The target is a bacterial protein of the nitroreductase family. Its binding site combines a β-strand, nearby helices and loops, and several acidic side chains.

Target sequence: MELMDYLTTRRSIRRYQDRPIPTEVMEELIRIATLAPTGSGEQPWGFLVLDDKEEIDALSETIKEWLKENLEQYPWLARYEKWYTNPKFHVFNRANTVLLIYGNTQSHWYVYDGTLAASQVMAAGAEQGIGCCWIGFAQDFCNTPSFKQDHGVLPGYELVAALSMGYAEEHPKPPERKPAVMFGENKAK

Starting minibinder, 67 residues: MRRWIIFYFRNRGGIVIIIFNDDNFLEEYLQYLRQLESSGSARSIRIAKEFEKQFKEQYKKYKKKKK

Predicted starting complex, target first:
Amino acid sequence: MELMDYLTTRRSIRRYQDRPIPTEVMEELIRIATLAPTGSGEQPWGFLVLDDKEEIDALSETIKEWLKENLEQYPWLARYEKWYTNPKFHVFNRANTVLLIYGNTQSHWYVYDGTLAASQVMAAGAEQGIGCCWIGFAQDFCNTPSFKQDHGVLPGYELVAALSMGYAEEHPKPPERKPAVMFGENKAK
Amino acid sequence: MRRWIIFYFRNRGGIVIIIFNDDNFLEEYLQYLRQLESSGSARSIRIAKEFEKQFKEQYKKYKKKKK
């Protein structure tokens, strides 16, 4: 895939083939993610790959229950209640793979660096027909102390990105985009 | 030139990947794993024991290459 084709056609993919991403492919995608730009060269990222479908499906149910119980702490979730209360909704779009990118909070840049790493994974995965979707519903639960302890994530690491991943089964059309707002006109006026 | 080292920890539920360039981080992670072994949930304890075993194997290889 040519770079400009990717940049102009990339979409969040929410429908995946029932075909697991091999472990060695995920390891290579993560290696490529570590080549993303970093603030001050700190590379303040840590990665958790979930690749057991039964565990991913159970985690989806756990997250939906957790969100219903914690709505008052996260009022922006109220407008999404139809999603996480629907028993047919799957938080990770029934993916066989979830990538969780954590950032070391000792770095001032950890959110930016983790976000760039996520973008790098999306690009590298697209070369092999792997689609991704950034999952906002997983953000708060997968950042709880108990979840991190159960997966060996250091407490000084905070979740930056949760990506559902799989070989794409759909090719959605790009949405209409707003024109860019441009600042910085000369004062010659 | 600074070299980044990558440790991989596998269990049934997934893979944890750690990227570092100094030994202080490795010692901190080992201490954290031992802490989980003494005070975690049953799942946390099992995972911490498996990860410590893998850590010792990778750390031994890392120290040999640092020469």
């Amino acid at each position: 895939m040519e770079l400009m084709d990717y940049l102009t056609t990339r979409r969040s993919i929410r429908r995946y083939q029932d075909r697991p991403i091999p472990t060695e492919v995920m390891e290579e995608l993560i290696r490529i993610a570590t080549l993303a730009p970093t603030g001050s060269g700190e590379q303040p990222w840590g990665f958790l790959v979930l690749d057991d479908k039964e565990e991913i499906d159970a985690l989806s149910e756990t997250i939906k229950e957790w969100l219903k119980e914690n709505l008052e702490q996260y009022p922006w979730l109220a407008r999404y209640e139809k999603w996480y209360t629907n028993p047919k909704f799957h938080v990770f779009n029934r993916a066989n793979t979830v990538l969780l990118i954590y950032g070391n909070t000792q770095s001032h840049w950890y959110v930016y660096d983790g976000t760039l790493a996520a973008s790098q994974v999306m690009a590298a995965g697209a070369e092999q027909g792997i689609g991704c979707c950034w999952i906002g519903f997983a953000q708060d639960f997968c950042n709880t102390p108990s979840f991190k302890q159960d997966h060996g994530v250091l407490p000084g690491y905070e979740l930056v990105a949760a990506l559902s991943m799989g070989y794409a089964e759909e090719h959605p059309k790009p949405p209409e985009r707003k024109p860019a707002v441009m600042f910085g006109e000369n004062k010659a006026k | 030139m600074r070299r980044w080292i990558i440790f991989y920890f596998r269990n049934r539920g997934g893979i944890v990947i750690i990227i570092f360039n100094d030994d202080n981080f490795l010692e901190e992670y080992l201490q954290y794993l031992r802490q989980l072994e003494s005070s975690g949930s049953a799942r946390s304890i099992r995972i911490a024991k498996e990860f410590e075993k893998q850590f010792k194997e990778q750390y031994k290889k890392y120290k040999k290459k640092k020469k």

All structures and binding effects here are computed, with nothing measured experimentally. Each mutant is made from the template, meaning the best design so far. Edited residues always belong to the binder, and the partners they touch belong to the target.

Q: Arginine 10, on the first strand, hydrogen-bonds to target Thr23 and forms a salt bridge with Asp51. What does changing it to asparagine do?

A: Predicted binding is weaker, and the mutant cannot be placed reliably. Short, neutral asparagine probably suits this acidic patch less well than a long, positive side chain.

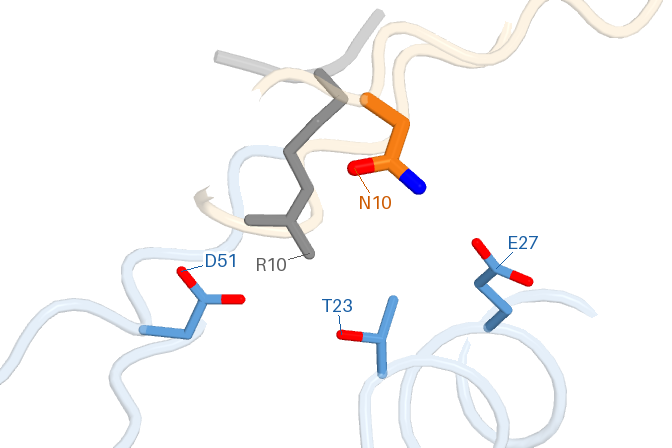
Arginine 10 (gray) to asparagine (orange), overlaid on the template's pose, with target Thr23, Glu27 and Asp51 in blue. Dashes in these pictures mark polar contacts in a single prediction; the text counts only contacts that most of the models share.

Q: What about arginine 10 to glutamine, plus tryptophan 4 to tyrosine, where the binder's loop rests on target Gln43?

A: The pair is expected to reduce affinity. No dependable pose emerges. Losing arginine's charge may again matter, though the smaller ring could contribute.

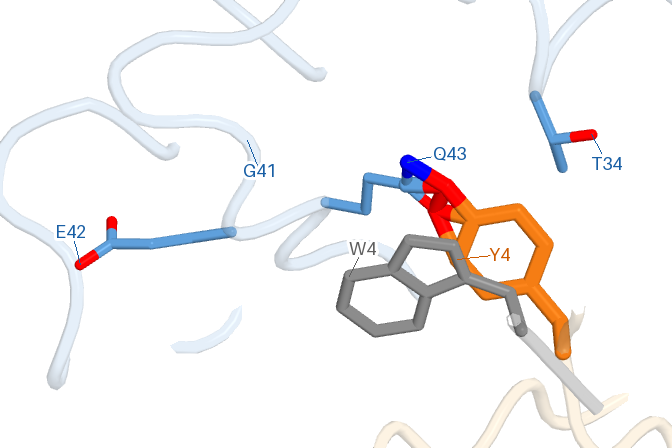
Tryptophan 4 to tyrosine, near target Gly41, Glu42 and Gln43.

Q: In the binder's helices, Tyr32 lies against target Val153, Leu154 and Pro155, Ile47 against Asp150, and Phe51 against Gly152. What follows from tyrosine 32 to asparagine, isoleucine 47 to valine and phenylalanine 51 to leucine?

A: Computed binding goes down, and the placement is uncertain. All three side chains shrink, plausibly leaving this surface poorly covered.

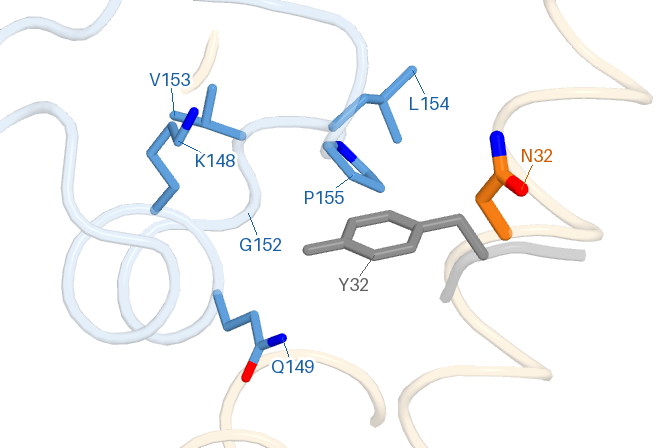
Tyrosine 32 to asparagine, beside target Val153, Leu154 and Pro155.

Q: Binder Gly14, on the second strand, only grazes target Val49, Leu50 and Asp51. How does glycine 14 to valine fare?

A: It is superior by the score and becomes the template. Val14 packs against target His151, and its branched shape may also steady the strand. Binder Arg10 trades its earlier partners for a salt bridge with Glu27.

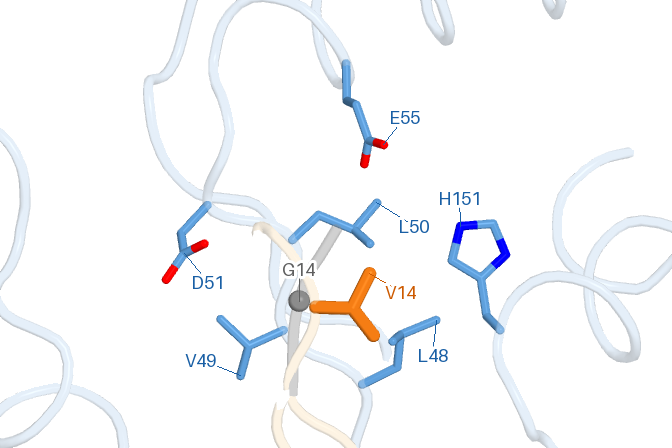
Glycine 14 to valine, with target Val49, Leu50, Asp51 and His151.

Q: Binder Ile15 touches target Val49 and pairs with its backbone, while Ile47 now just brushes Asp150. What comes of isoleucine 15 to lysine with isoleucine 47 to valine?

A: Predicted binding is much weaker. Lys15 hydrogen-bonds to Thr23 and bridges to Asp51, and Val47 meets Asp150. However, binder Arg10 loses Glu27, Ile17 loses its packing against Phe47, and Trp4 loses Glu42. The new polar contacts may not repay those losses.

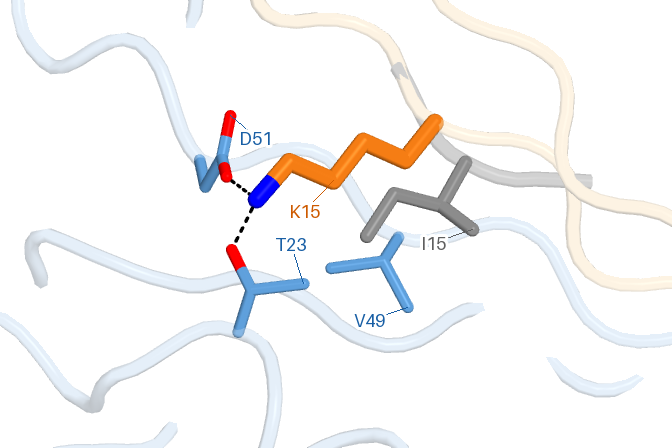
Isoleucine 15 to lysine, with target Thr23, Val49 and Asp51.

Q: Binder Arg10 pairs with target Glu27, Gly13 bonds backbone to backbone with Asp51, and Tyr32 hydrogen-bonds to Val153's backbone. What about arginine 10 to histidine, glycine 13 to threonine and tyrosine 32 to isoleucine?

A: By the model, this mutant is far less likely to bind. Each edit could disturb a polar contact, but without a trustworthy pose the cause stays open.

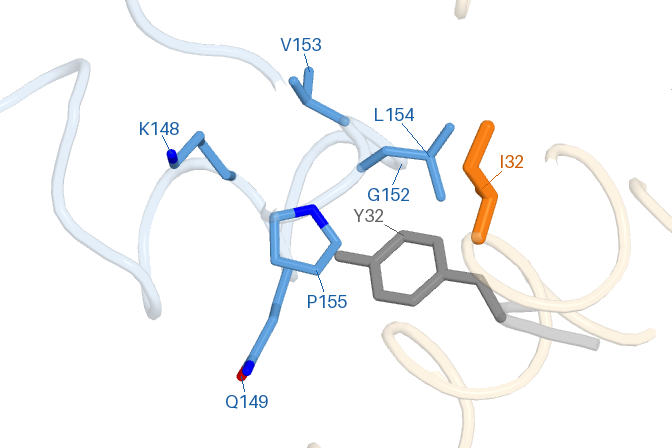
Tyrosine 32 to isoleucine, overlaid on the template's pose near target Val153, Leu154 and Pro155.

Q: Binder Ile19 sits against target Thr34, Trp45 and Phe47, and Phe25 against Leu154 and Tyr157. What happens with isoleucine 19 to serine, phenylalanine 25 to tryptophan and, at the Glu27 salt bridge, arginine 10 to tyrosine?

A: Computed binding drops sharply, with no clear docking arrangement. Serine seems a poor match for an aromatic patch, although its effect is not isolated.

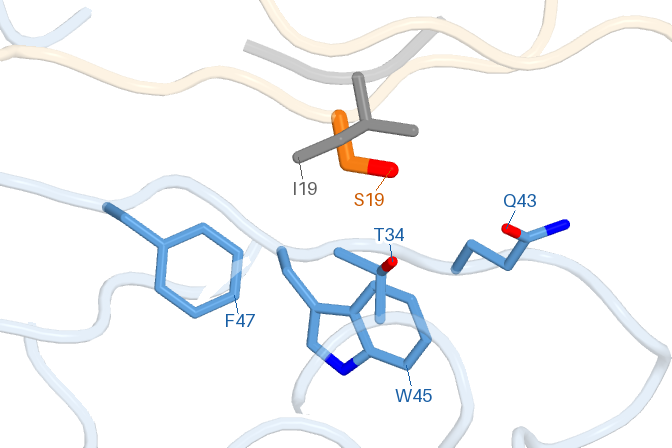
Isoleucine 19 to serine, facing target Thr34, Trp45 and Phe47.

Q: What does glycine 13 to histidine do alone, where the binder's loop bonds to the backbone of target Asp51?

A: It is expected to reduce affinity greatly. His13 hydrogen-bonds to Asp52 and Glu55, but the backbone bond disappears, along with the salt bridges from binder Arg10 and Arg12. Glycine may permit a turn that larger residues distort.

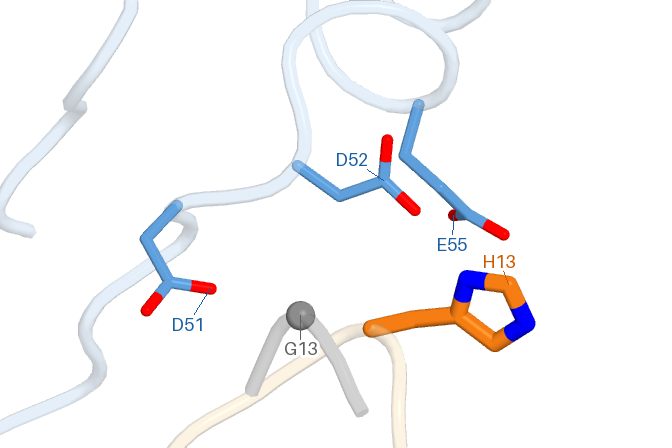
Glycine 13 to histidine, with target Asp51, Asp52 and Glu55.

Q: Binder Val16, on the second strand, skims target Phe47, Leu48, His151 and Gly152. Ser44, in the second helix, hydrogen-bonds to Gln149 and Asp150. How do valine 16 to leucine and serine 44 to alanine fare?

A: Predicted binding is much stronger, and both edits join the template. Leu16 packs against Leu48 and Gly152, and Ala44 against Gln149. Leucine's extra reach probably fills a gap, while alanine favors a helix; either could outweigh the lost hydrogen bonds.

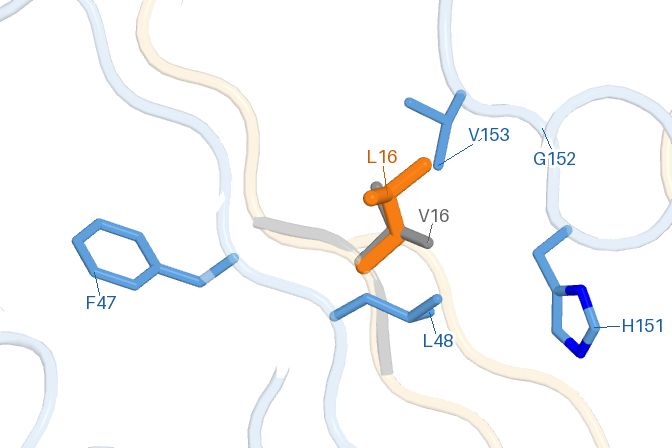
Valine 16 to leucine, among target Phe47, Leu48, His151 and Gly152.

Q: Binder Leu36, in the first helix, leans on target Gln149. What about leucine 36 to tyrosine?

A: The mutant is far inferior by the score and has no reliable pose. The ring may be too bulky for this spot.

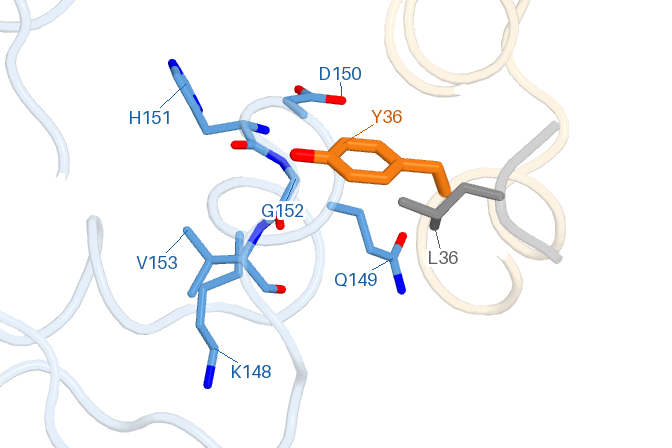
Leucine 36 to tyrosine, overlaid on the template's pose near target Lys148, Gln149 and Asp150.

Q: Binder Arg2 has no steady partner, Ile15 touches target Thr23 and Val49, and Ile18 hardly reaches Tyr157. What follows from arginine 2 to methionine, isoleucine 15 to methionine and isoleucine 18 to proline?

A: Computed binding falls steeply. Met15 loses the backbone bond to Val49, and neither Met2 nor Pro18 holds a contact. Proline lacks a backbone NH and may disrupt the strand, though the methionines could share responsibility.

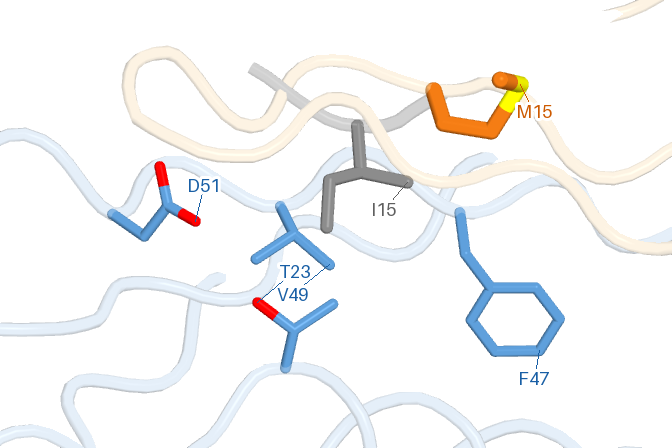
Isoleucine 15 to methionine, near target Thr23, Phe47 and Val49.

Q: Binder Val14 now makes only glancing contacts, while Leu16 rests on target Leu48 and Gly152. What do valine 14 to leucine and leucine 16 to glutamine do?

A: They make binding much less likely, by the model. Leu14 reaches Leu48 and Gln16 hydrogen-bonds to Gly152's backbone, but binder Ala44 and Phe51 lose their packing. Burying a polar amide may cost more than its bond returns.

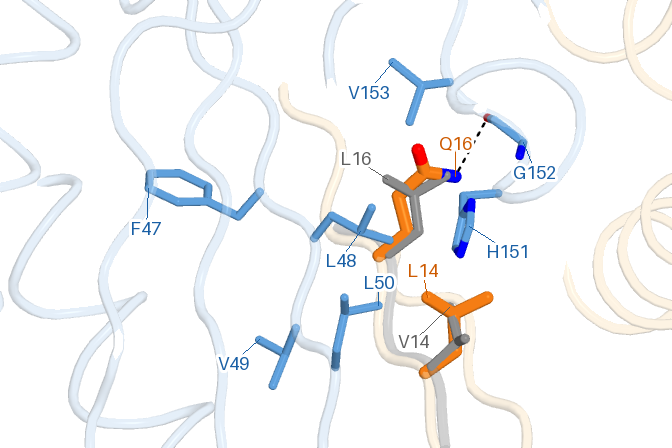
Leucine 16 to glutamine and valine 14 to leucine, with target Leu48, His151 and Gly152.

Q: And leucine 16 to tyrosine alone, at that same contact?

A: Predicted binding is far weaker. Tyr16 keeps Leu48 but exchanges Gly152 for His151, and the binder's salt bridges rearrange, with Arg12 losing Asp52. The larger ring probably shifts the fit.

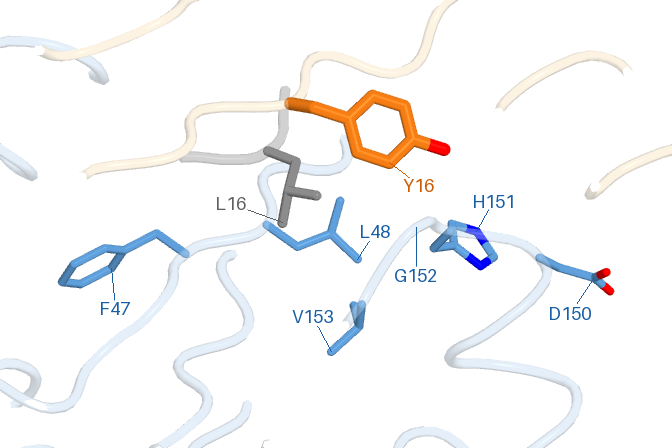
Leucine 16 to tyrosine, beside target Leu48, His151 and Gly152.

Q: Binder Tyr29 touches target Leu154 and hydrogen-bonds to Gly152's backbone. What comes of tyrosine 29 to phenylalanine, with leucine 36 to methionine at the Gln149 contact?

A: A large reduction in affinity is expected, and the pose is unresolved. Phenylalanine lacks the hydroxyl needed for that bond, but the more flexible methionine could also matter.

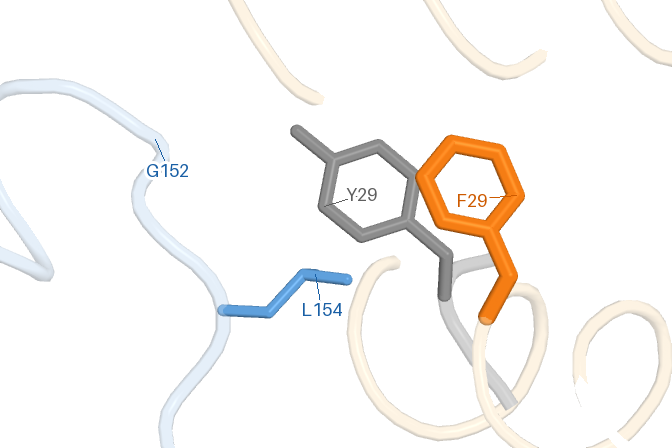
Tyrosine 29 to phenylalanine, with target Gly152 and Leu154.

Q: Binder Trp4 covers target Gly41 through Gln43, Ile15 touches Thr23 and Val49, and Ile17 touches Ile30. What about tryptophan 4 to proline, isoleucine 15 to leucine and isoleucine 17 to valine?

A: Computed binding goes up, making this the template. Pro4 keeps Gln43, Leu15 packs against Glu27 and Val49, and Val17 against Ile30 and Phe47. The strand retains its backbone bonds and adds one from binder Ile19 to target Trp45. It may sit more snugly, though no single edit can be credited.

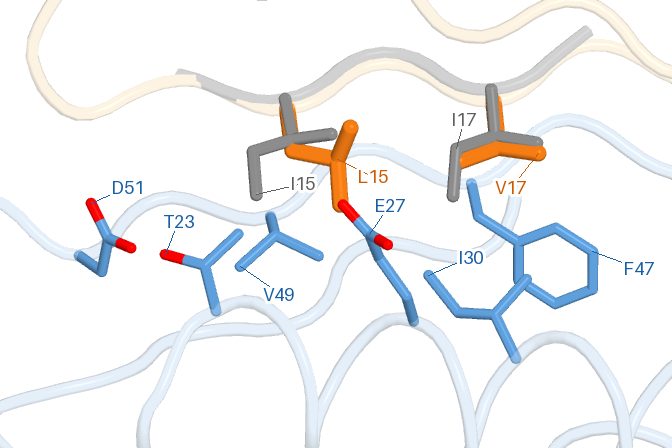
Isoleucine 15 to leucine and isoleucine 17 to valine, with target Glu27, Ile30, Phe47 and Val49.

Q: Binder Leu16 meets target Leu48 and Gly152, Leu36 meets Gln149, and Ser41 hydrogen-bonds to Asp150. How do leucine 16 to lysine, leucine 36 to isoleucine and serine 41 to arginine fare?

A: By the score, the mutant is greatly inferior, and it cannot be positioned with confidence. A charge against hydrophobic Leu48 is one plausible cause.

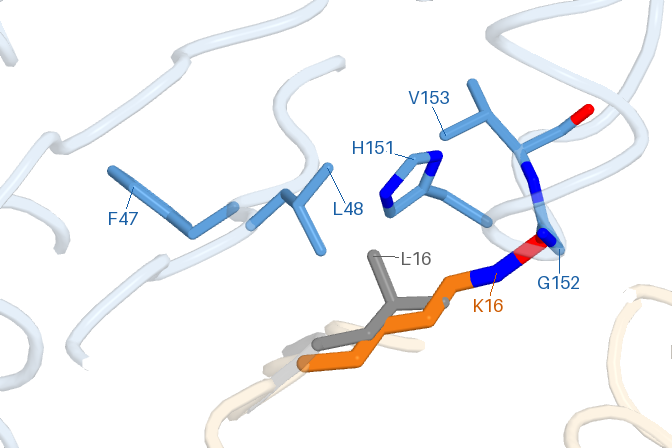
Leucine 16 to lysine, near target Leu48, His151 and Gly152.

The best design carries tryptophan 4 to proline, glycine 14 to valine, isoleucine 15 to leucine, valine 16 to leucine, isoleucine 17 to valine and serine 44 to alanine. Its interface is modelled confidently, and predicted binding is much stronger than at the start.

Final sequence: MRRPIIFYFRNRGVLLVIIFNDDNFLEEYLQYLRQLESSGSARAIRIAKEFEKQFKEQYKKYKKKKK

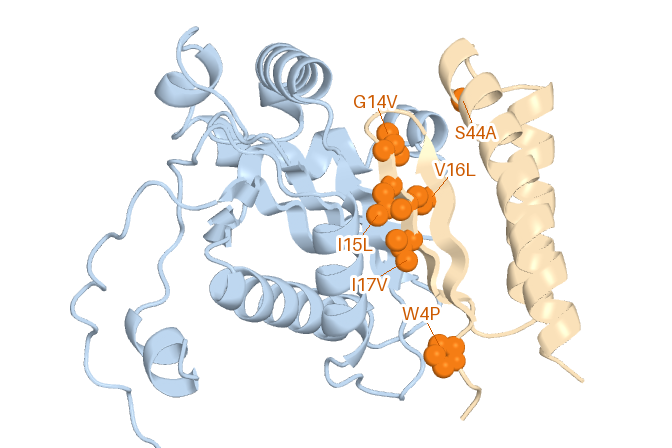
The final complex, with the target pale blue, the binder pale orange and the changed side chains as orange spheres.

For this target, the predictions favor a binder strand that pairs with the backbone of target Trp45, Phe47 and Val49. It carries aliphatic side chains at positions 14 to 17 and 19, including leucine at 16. Nearby, binder Gly13 bonds to target Asp51, while Arg10 and Arg12 complement Glu27 and Asp52.

In the binder's helices, the favored design keeps aromatic Phe25, Tyr29, Tyr32 and Phe51 over the target loop from Gly152 to Tyr157, with both tyrosines bonding to its backbone. Binder Leu36 and small Ala44 meet Gln149.

The predictions argue against asparagine at binder position 10, histidine at 13 and tyrosine at 16 or 36. Combined edits also caution, less directly, against polar residues at 16 or 19, proline within the strand and trimming the helical aromatics. New polar contacts appear a poor trade when they displace existing packing or backbone pairing.